User: A phenylalanine on a short helix sits in the middle of the site I'm studying, on a CSD domain-containing protein from Actinomycetes.

The target sequence is: MVTATVREWHDEEGWGVLDCPDTPGGCWGHFSAVEAQGFRSLAPGQRVTLDWEAPGFQQDGYDYRAVRIVP

The starting nanobody is: QVQLVESGGGMVQPGGSLRLSCAASGFTVSSYLMSWVRRAPGKGPEWVSSIGSKTGMKLYADSVKGRFTISRDNAKNTLYLQMNSLKPEDTALYYCAKLTKVGNNLYPDWGQGTQVTVSS

Here is the predicted structure of the unmutated complex.
């Protein structure tokens, strides 16, 4: 897992983009991947711990997806 | 008073189809992030699909992508989940959820759920 920073978060849709050096172009993240009790949203500038994957297809134009996000 | 009533579940064979409905009252479905969440026997809640409040953007868990379609009818204030090519792994109690942001939390309001059973 690596340290990432939330670039943007779309509360109305429940997804956003995280930035770290290991995921050039950005990492797509969804509220269902946030490791916490209950459902969570994130905010721009928030620092998180990220477990990411390259699924072999683009998710909404991103080559990388969050498997787990620890706020 | 917020109410969500799920219906349309049942028993089907693998490969079958069902359409779930979620009749909402006390709020406007198009104003909130709406989701389908399922709970399989002995497991915790698993997010299935969501539809966004403004753009109506639809998102799906990998396990259901290509087989399930979320939609809403704003005139009827109703959320739908069309489930095709059903598998035994889809057996679960399916809940409709209204997600409300409070701080960094998304608080769900749930219905009582509708049972989907996929077995031969």
């Amino acid at each position: 897992m690596v340290t990432a920073t939330v670039r943007e978060w779309h509360d109305e849709e429940g997804w956003g983009v995280l930035d770290c050096p290991d995921t050039p172009g950005g990492c797509w993240g969804h509220f269902s991947a946030v490791e916490a009790q209950g459902f969570r949203s994130l905010a721009p500038g928030q620092r998180v711990t990220l477990d990411w994957e390259a699924p072999g297809f683009q998710q909404d134009g991103y080559d990388y997806r969050a498997v787990r996000i620890v706020p | 008073q917020v109410q969500l009533v799920e219906s349309g579940g049942g028993m089907v064979q693998p490969g079958g189809s069902l359409r779930l409905s979620c009749a909402a009252s006390g709020f406007t479905v198009s104003s909130y992030l709406m989701s389908w969440v399922r709970r399989a026997p002995g497991k915790g809640p698993e997010w299935v699909s969501s539809i966004g409040s403004k753009t109506g953007m639809k998102l799906y868990a990998d396990s259901v992508k290509g087989r399930f379609t979320i939609s809403r009818d704003n005139a009827k204030n109703t959320l739908y989940l069309q489930m095709n090519s059903l598998k035994p792994e889809d057996t679960a109690l399916y809940y409709c959820a209204k997600l409300t942001k409070v701080g960094n939390n998304l608080y769900p309001d749930w219905g009582q759920g509708t049972q989907v059973t996929v077995s031969s």

How do they meet?

Reply: The complexes are modeled, so every contact and binding outcome is a prediction rather than a measurement. Numbering is sequential along each chain, with no antibody scheme.

Your phenylalanine is target Phe31, surrounded by binder Leu33, Trp47, Leu99 and Leu106. The nanobody's CDR3 follows target Phe39, Arg40 and Ser41, while CDR2 faces target Glu12, Glu13, Trp15 and Trp28. Each variant is compared with its parent, the best design so far.

User: What does Leu106Val do to the binder?

Reply: Predicted affinity falls sharply. This CDR3 leucine rests against target Phe31, Phe39, Arg40 and Ser41, and its backbone hydrogen-bonds to that of Phe39. With valine, no reliable complex emerges. A shorter, beta-branched side chain may fill the space poorly.

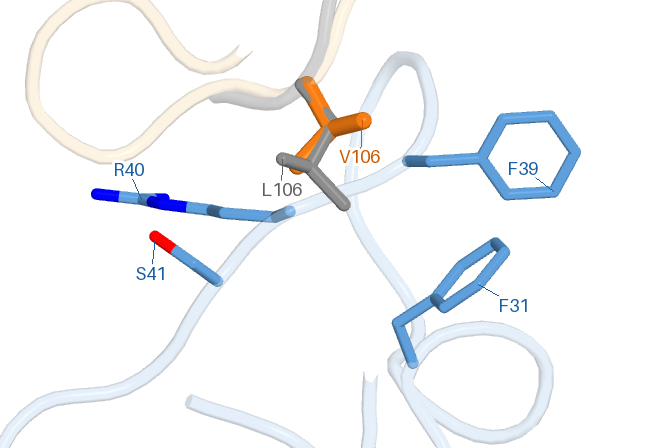
Leu106Val is shown with the old side chain gray, the new one orange, and target Phe31, Phe39, Arg40 and Ser41 blue. Only one of the repeated predictions is pictured each time, with dashes for its possible hydrogen bonds; the text follows the consensus of the predictions, so the two can differ.

User: And Lys101Arg + Asn104Gly?

Reply: This variant is a far poorer predicted binder. In the parent's CDR3, Lys101 forms a salt bridge with target Asp11, and Asn104 pairs backbone to backbone with target Ser41. The variant cannot be placed confidently. Glycine might loosen the loop, but the replacements' effects cannot be separated.

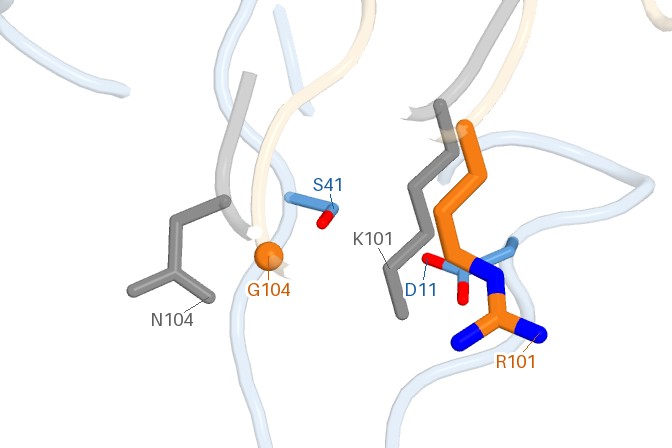
Lys101Arg + Asn104Gly is shown beside target Asp11 and Ser41.

User: What about Lys101His alone?

Reply: It is expected to reduce affinity greatly. Lysine lies along target Asp11 and Ser41, whereas histidine yields no dependable binding arrangement. Being shorter and mostly neutral, it probably cannot maintain the salt bridge.

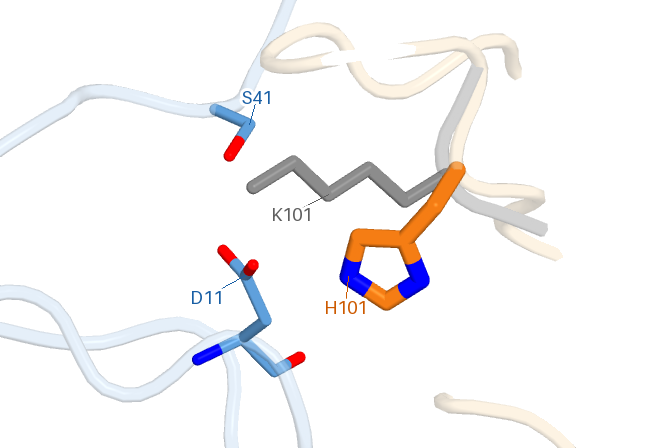
Lys101His appears with target Asp11 and Ser41.

User: How does Met57Arg + Lys101Arg fare?

Reply: Predicted affinity rises sharply, and this variant becomes the parent. In CDR2, Met57 lies against target Glu13 and Trp15. Arg57 gives up the tryptophan contact but forms salt bridges with target Glu13 and Asp60. Binder Arg101 retains lysine's contacts and adds a hydrogen bond to the backbone of target Leu42.

Arginine's long reach and broad, positive tip plausibly suit both acidic patches, though neither replacement earns the credit alone. Since Arg101 is accommodated here, Asn104Gly becomes the likelier cause of the earlier pair's loss.

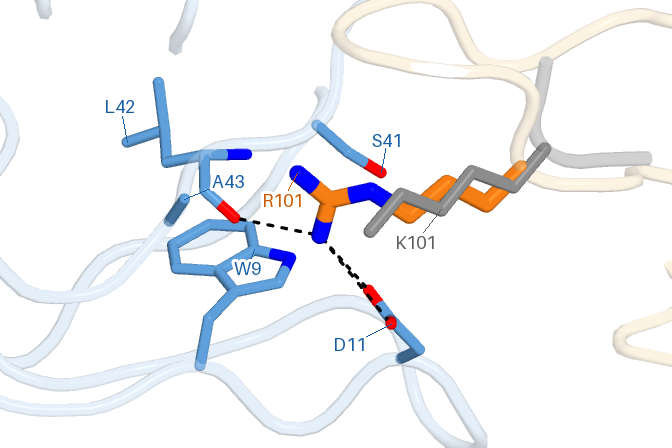
Lys101Arg is shown among target Trp9, Asp11, Ser41, Leu42 and Ala43.

User: What happens with Thr55Val + Asn105Ser?

Reply: Predicted affinity is about unchanged, and the parent stays. In CDR2, valine loses Thr55's hydrogen bond to target Glu13. In CDR3, serine loses Asn105's bond to target Arg40 and only grazes that region. These hydrogen bonds seem to contribute little, perhaps because water can substitute for them.

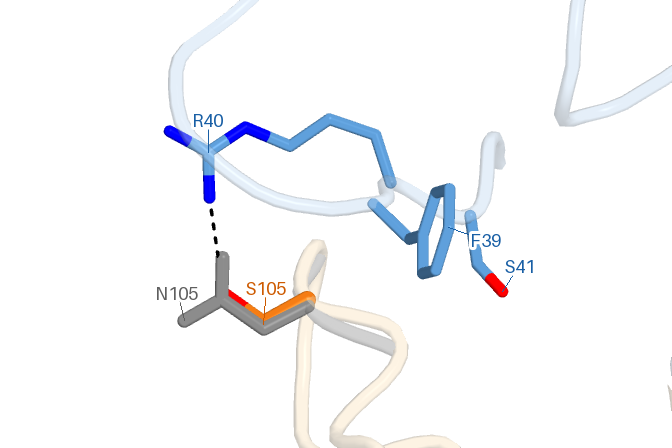
Asn105Ser appears near target Phe39, Arg40 and Ser41.

User: And Ser53Arg + Leu106Glu?

Reply: The predicted effect is strongly negative. Arg53 in CDR2 keeps the backbone bond to target Glu12 and adds packing there, but Glu106 loses leucine's hold on target Phe31, Phe39 and Arg40. Binder Arg101 also lets go of target Ser41 and Leu42, although binder Ser50 gains contact with Phe31. A charge at the aromatic patch is the likely problem, though it is not isolated here.

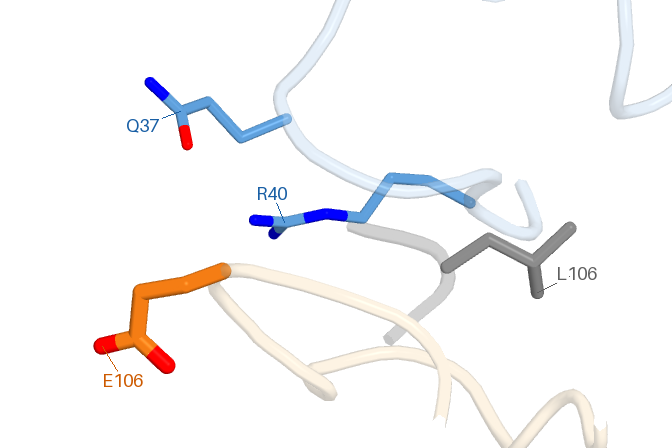
Leu106Glu is shown with target Gln37 and Arg40, with the old binder overlaid on the new pose.

User: What does Arg57Tyr do?

Reply: It makes a poorer predicted binder. Tyrosine contacts target Glu13, Trp15 and Asp60 and hydrogen-bonds to Asp60, but arginine's salt bridges are gone. Extra packing apparently does not make up for the lost charge.

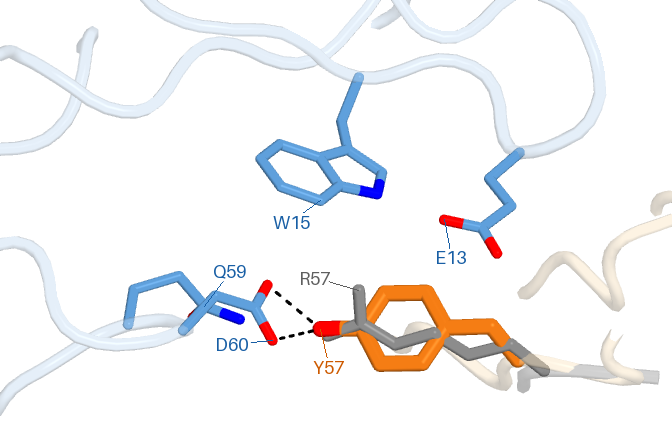
Arg57Tyr is shown with target Glu13, Trp15, Gln59 and Asp60.

User: How about Tyr107Glu?

Reply: It is expected to enhance affinity, and it joins both arginines in the new parent. Neither tyrosine nor glutamate at this CDR3 position touches the target consistently, so the contacts do not explain the gain.

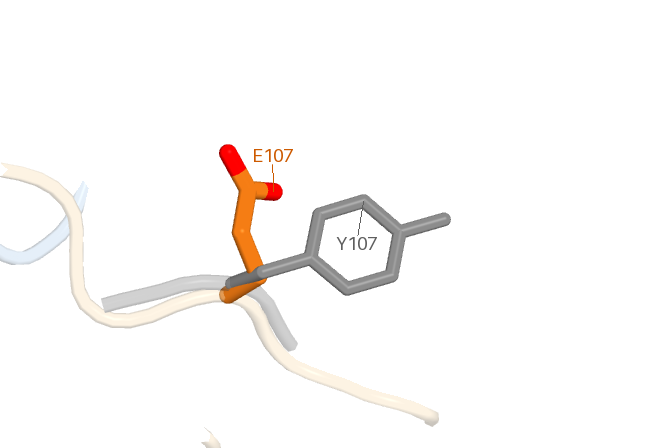
Tyr107Glu is shown with no target residue close enough to draw.

User: What follows from Leu33Asn?

Reply: The variant is much less likely to bind, by the model. In the current parent, this CDR1 leucine leans on target Glu13. Asparagine leaves no convincing complex. Leucine's nonpolar bulk may support both that contact and the neighboring binder loops.

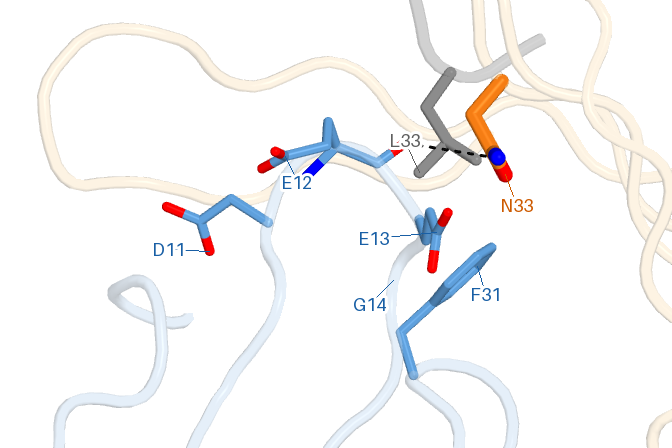
Leu33Asn appears with target Asp11, Glu12, Glu13, Gly14 and Phe31.

User: And Arg57Gly + Leu106Phe?

Reply: Predicted affinity drops steeply, and the binder's placement becomes uncertain. Glycine has no side chain to bridge target Glu13 and Asp60, while phenylalanine may be too bulky for leucine's place beside target Phe31 and Phe39. Either could be responsible.

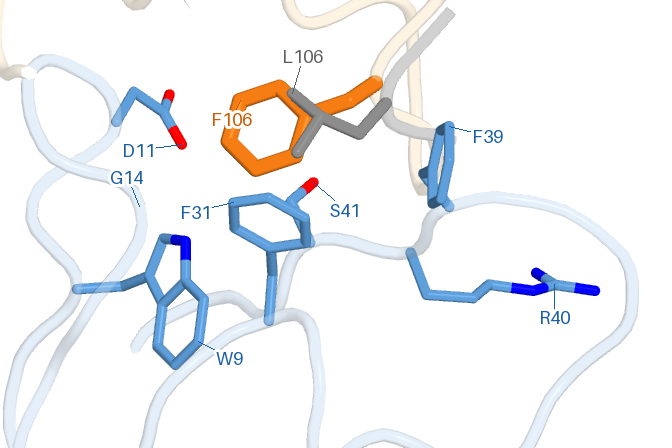
Leu106Phe is shown among target residues including Trp9, Phe31, Phe39 and Arg40.

User: What about Ser50Trp + Arg57Leu?

Reply: The pair is expected to reduce affinity greatly, with no trustworthy complex. Ser50 in CDR2 only brushes target Phe31, so tryptophan may crowd the interface. Leucine also removes the charge that pairs with target Glu13 and Asp60.

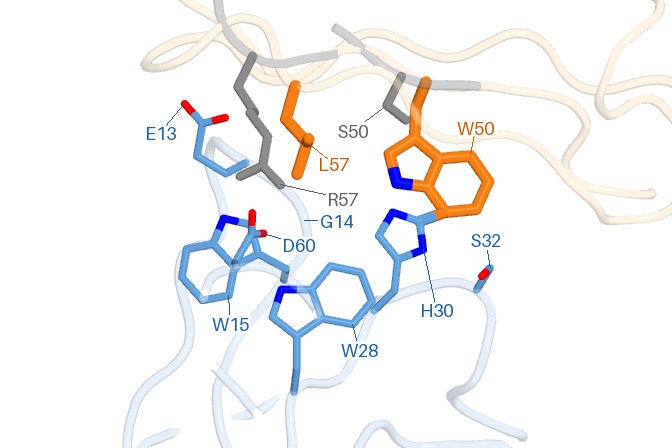
Ser50Trp + Arg57Leu appears with target residues including Glu13, Trp15, Trp28, His30 and Asp60.

User: How does Leu99Phe + Asn104Gly compare?

Reply: It is a much poorer predicted binder. The parent's CDR3 sets Leu99 against target Phe31 and Asn104 along the backbone of target Ser41, while the variant finds no clear position. Both variants containing Gly104 fare badly, which suggests that flexibility there is costly, but the larger ring at 99 could also interfere.

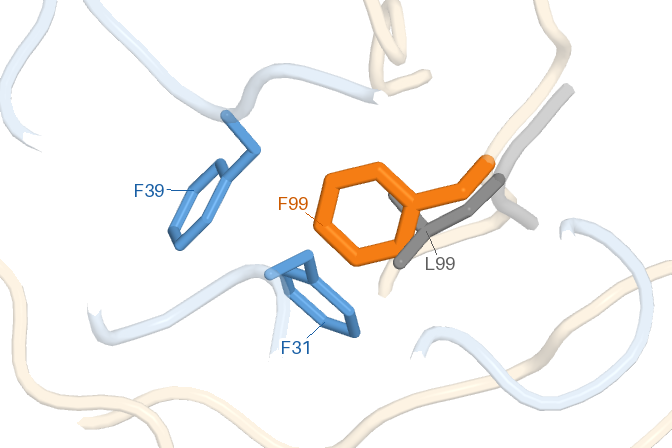
Leu99Phe is shown beside target Phe31 and Phe39.

User: And Leu99Ile + Arg101Lys?

Reply: By the model, binding is far less likely, and no reliable arrangement appears. Isoleucine branches closer to the backbone and may fit target Phe31 poorly. Lysine keeps the charge but may forfeit arginine's bond to target Leu42. The starting design docks with Lys101, which casts some suspicion on Ile99 without isolating it.

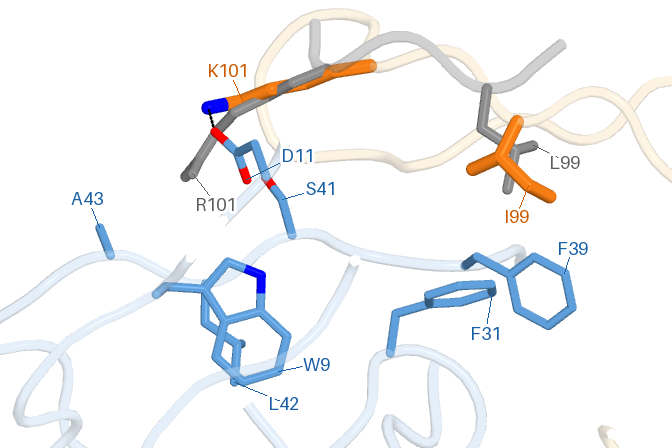
Leu99Ile + Arg101Lys appears with target residues including Asp11, Phe31, Phe39, Ser41 and Leu42.

User: What does Arg57Lys + Leu59Ser do?

Reply: Its predicted effect is large and negative. Lys57 keeps the salt bridge to target Asp60 but loses target Glu13. Nearby in CDR2, Ser59 gives up leucine's packing against target Trp28 and only skims target His30. Binder Leu33 gains contact with target Phe31, apparently too little to compensate.

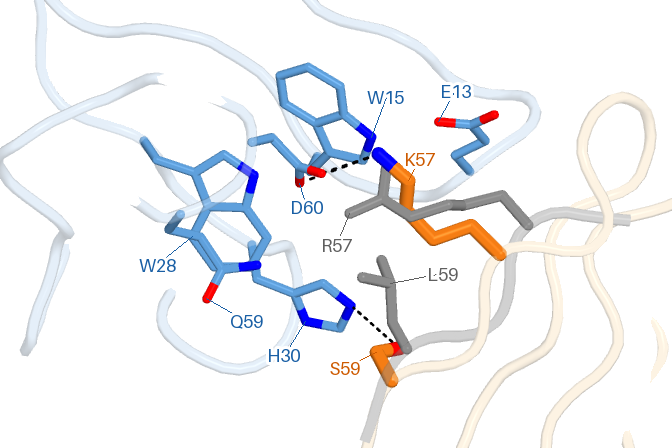
Arg57Lys + Leu59Ser is shown with target Glu13, Trp15, Trp28, His30, Gln59 and Asp60.

User: And Leu59Thr by itself?

Reply: Predicted affinity falls a long way. Threonine touches and hydrogen-bonds to target His30, and binder Arg57 gains packing against target Trp15, but the contact with target Trp28 disappears. This single replacement suggests that covering that tryptophan with a nonpolar side chain matters more than a new polar contact.

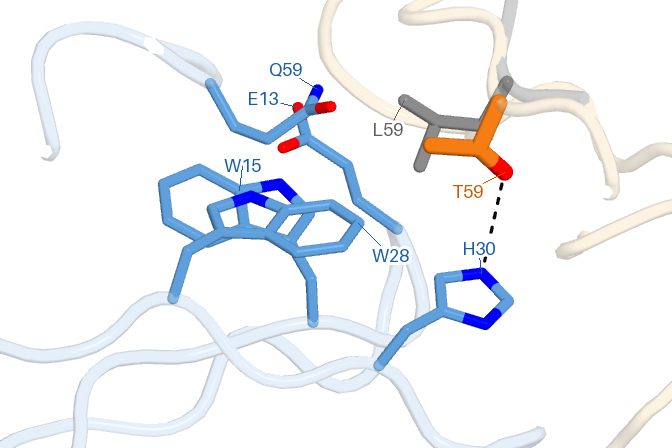
Leu59Thr appears with target Glu13, Trp15, Trp28, His30 and Gln59.

User: What about Arg57His + Asn104Arg?

Reply: This pair is expected to reduce affinity. His57 still touches target Glu13 and hydrogen-bonds to target Asp60, but forms no salt bridge. Arg104 keeps the backbone pairing with target Ser41, adds bonds to the backbone of target Ser41 and Leu42, and contacts target Ala43. As with tyrosine, losing the charge at 57 may outweigh the additions.

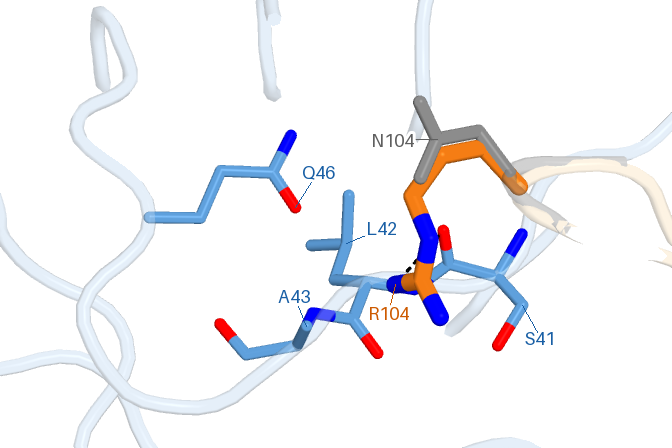
Asn104Arg is shown beside target Ser41, Leu42, Ala43 and Gln46.

User: Which design comes out best overall?

Reply: The one carrying Met57Arg + Lys101Arg + Tyr107Glu. It is a far better predicted binder than the start, with a moderately confident modeled interface.

Its sequence is: QVQLVESGGGMVQPGGSLRLSCAASGFTVSSYLMSWVRRAPGKGPEWVSSIGSKTGRKLYADSVKGRFTISRDNAKNTLYLQMNSLKPEDTALYYCAKLTRVGNNLEPDWGQGTQVTVSS

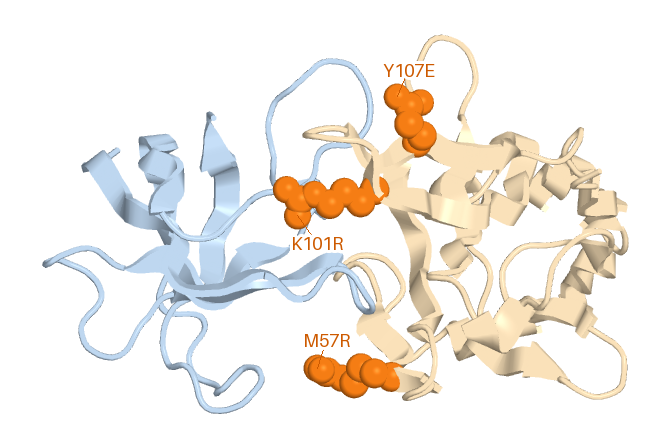
The whole complex shows the target in pale blue and the binder in pale orange, with Met57Arg + Lys101Arg + Tyr107Glu as orange spheres.

User: So what does this target want from a binder?

Reply: The predictions favor long, positive side chains at its acidic patches. Binder Arg57 bridges target Glu13 and Asp60, while binder Arg101 reaches target Asp11 and the Leu42 backbone.

They also favor nonpolar cover for its aromatics: binder Leu59 on target Trp28, Leu99 on Phe31, and Leu106 on Phe31 and Phe39. The binder's framework adds Trp47 against Phe31, and Val37 and Trp110 against Phe39. Binder Leu33 is worth keeping, as is the CDR3 backbone pairing through positions 104 and 106. Glutamate is preferred to tyrosine at 107 for no evident reason, and positions 55 and 105 appear tolerant.

The predictions argue against making those leucines shorter or polar, or removing the charge at 57. Less certainly, because they appear only alongside other replacements, glycine at 104, isoleucine at 99 and large rings at 50, 99 or 106 are also disfavored.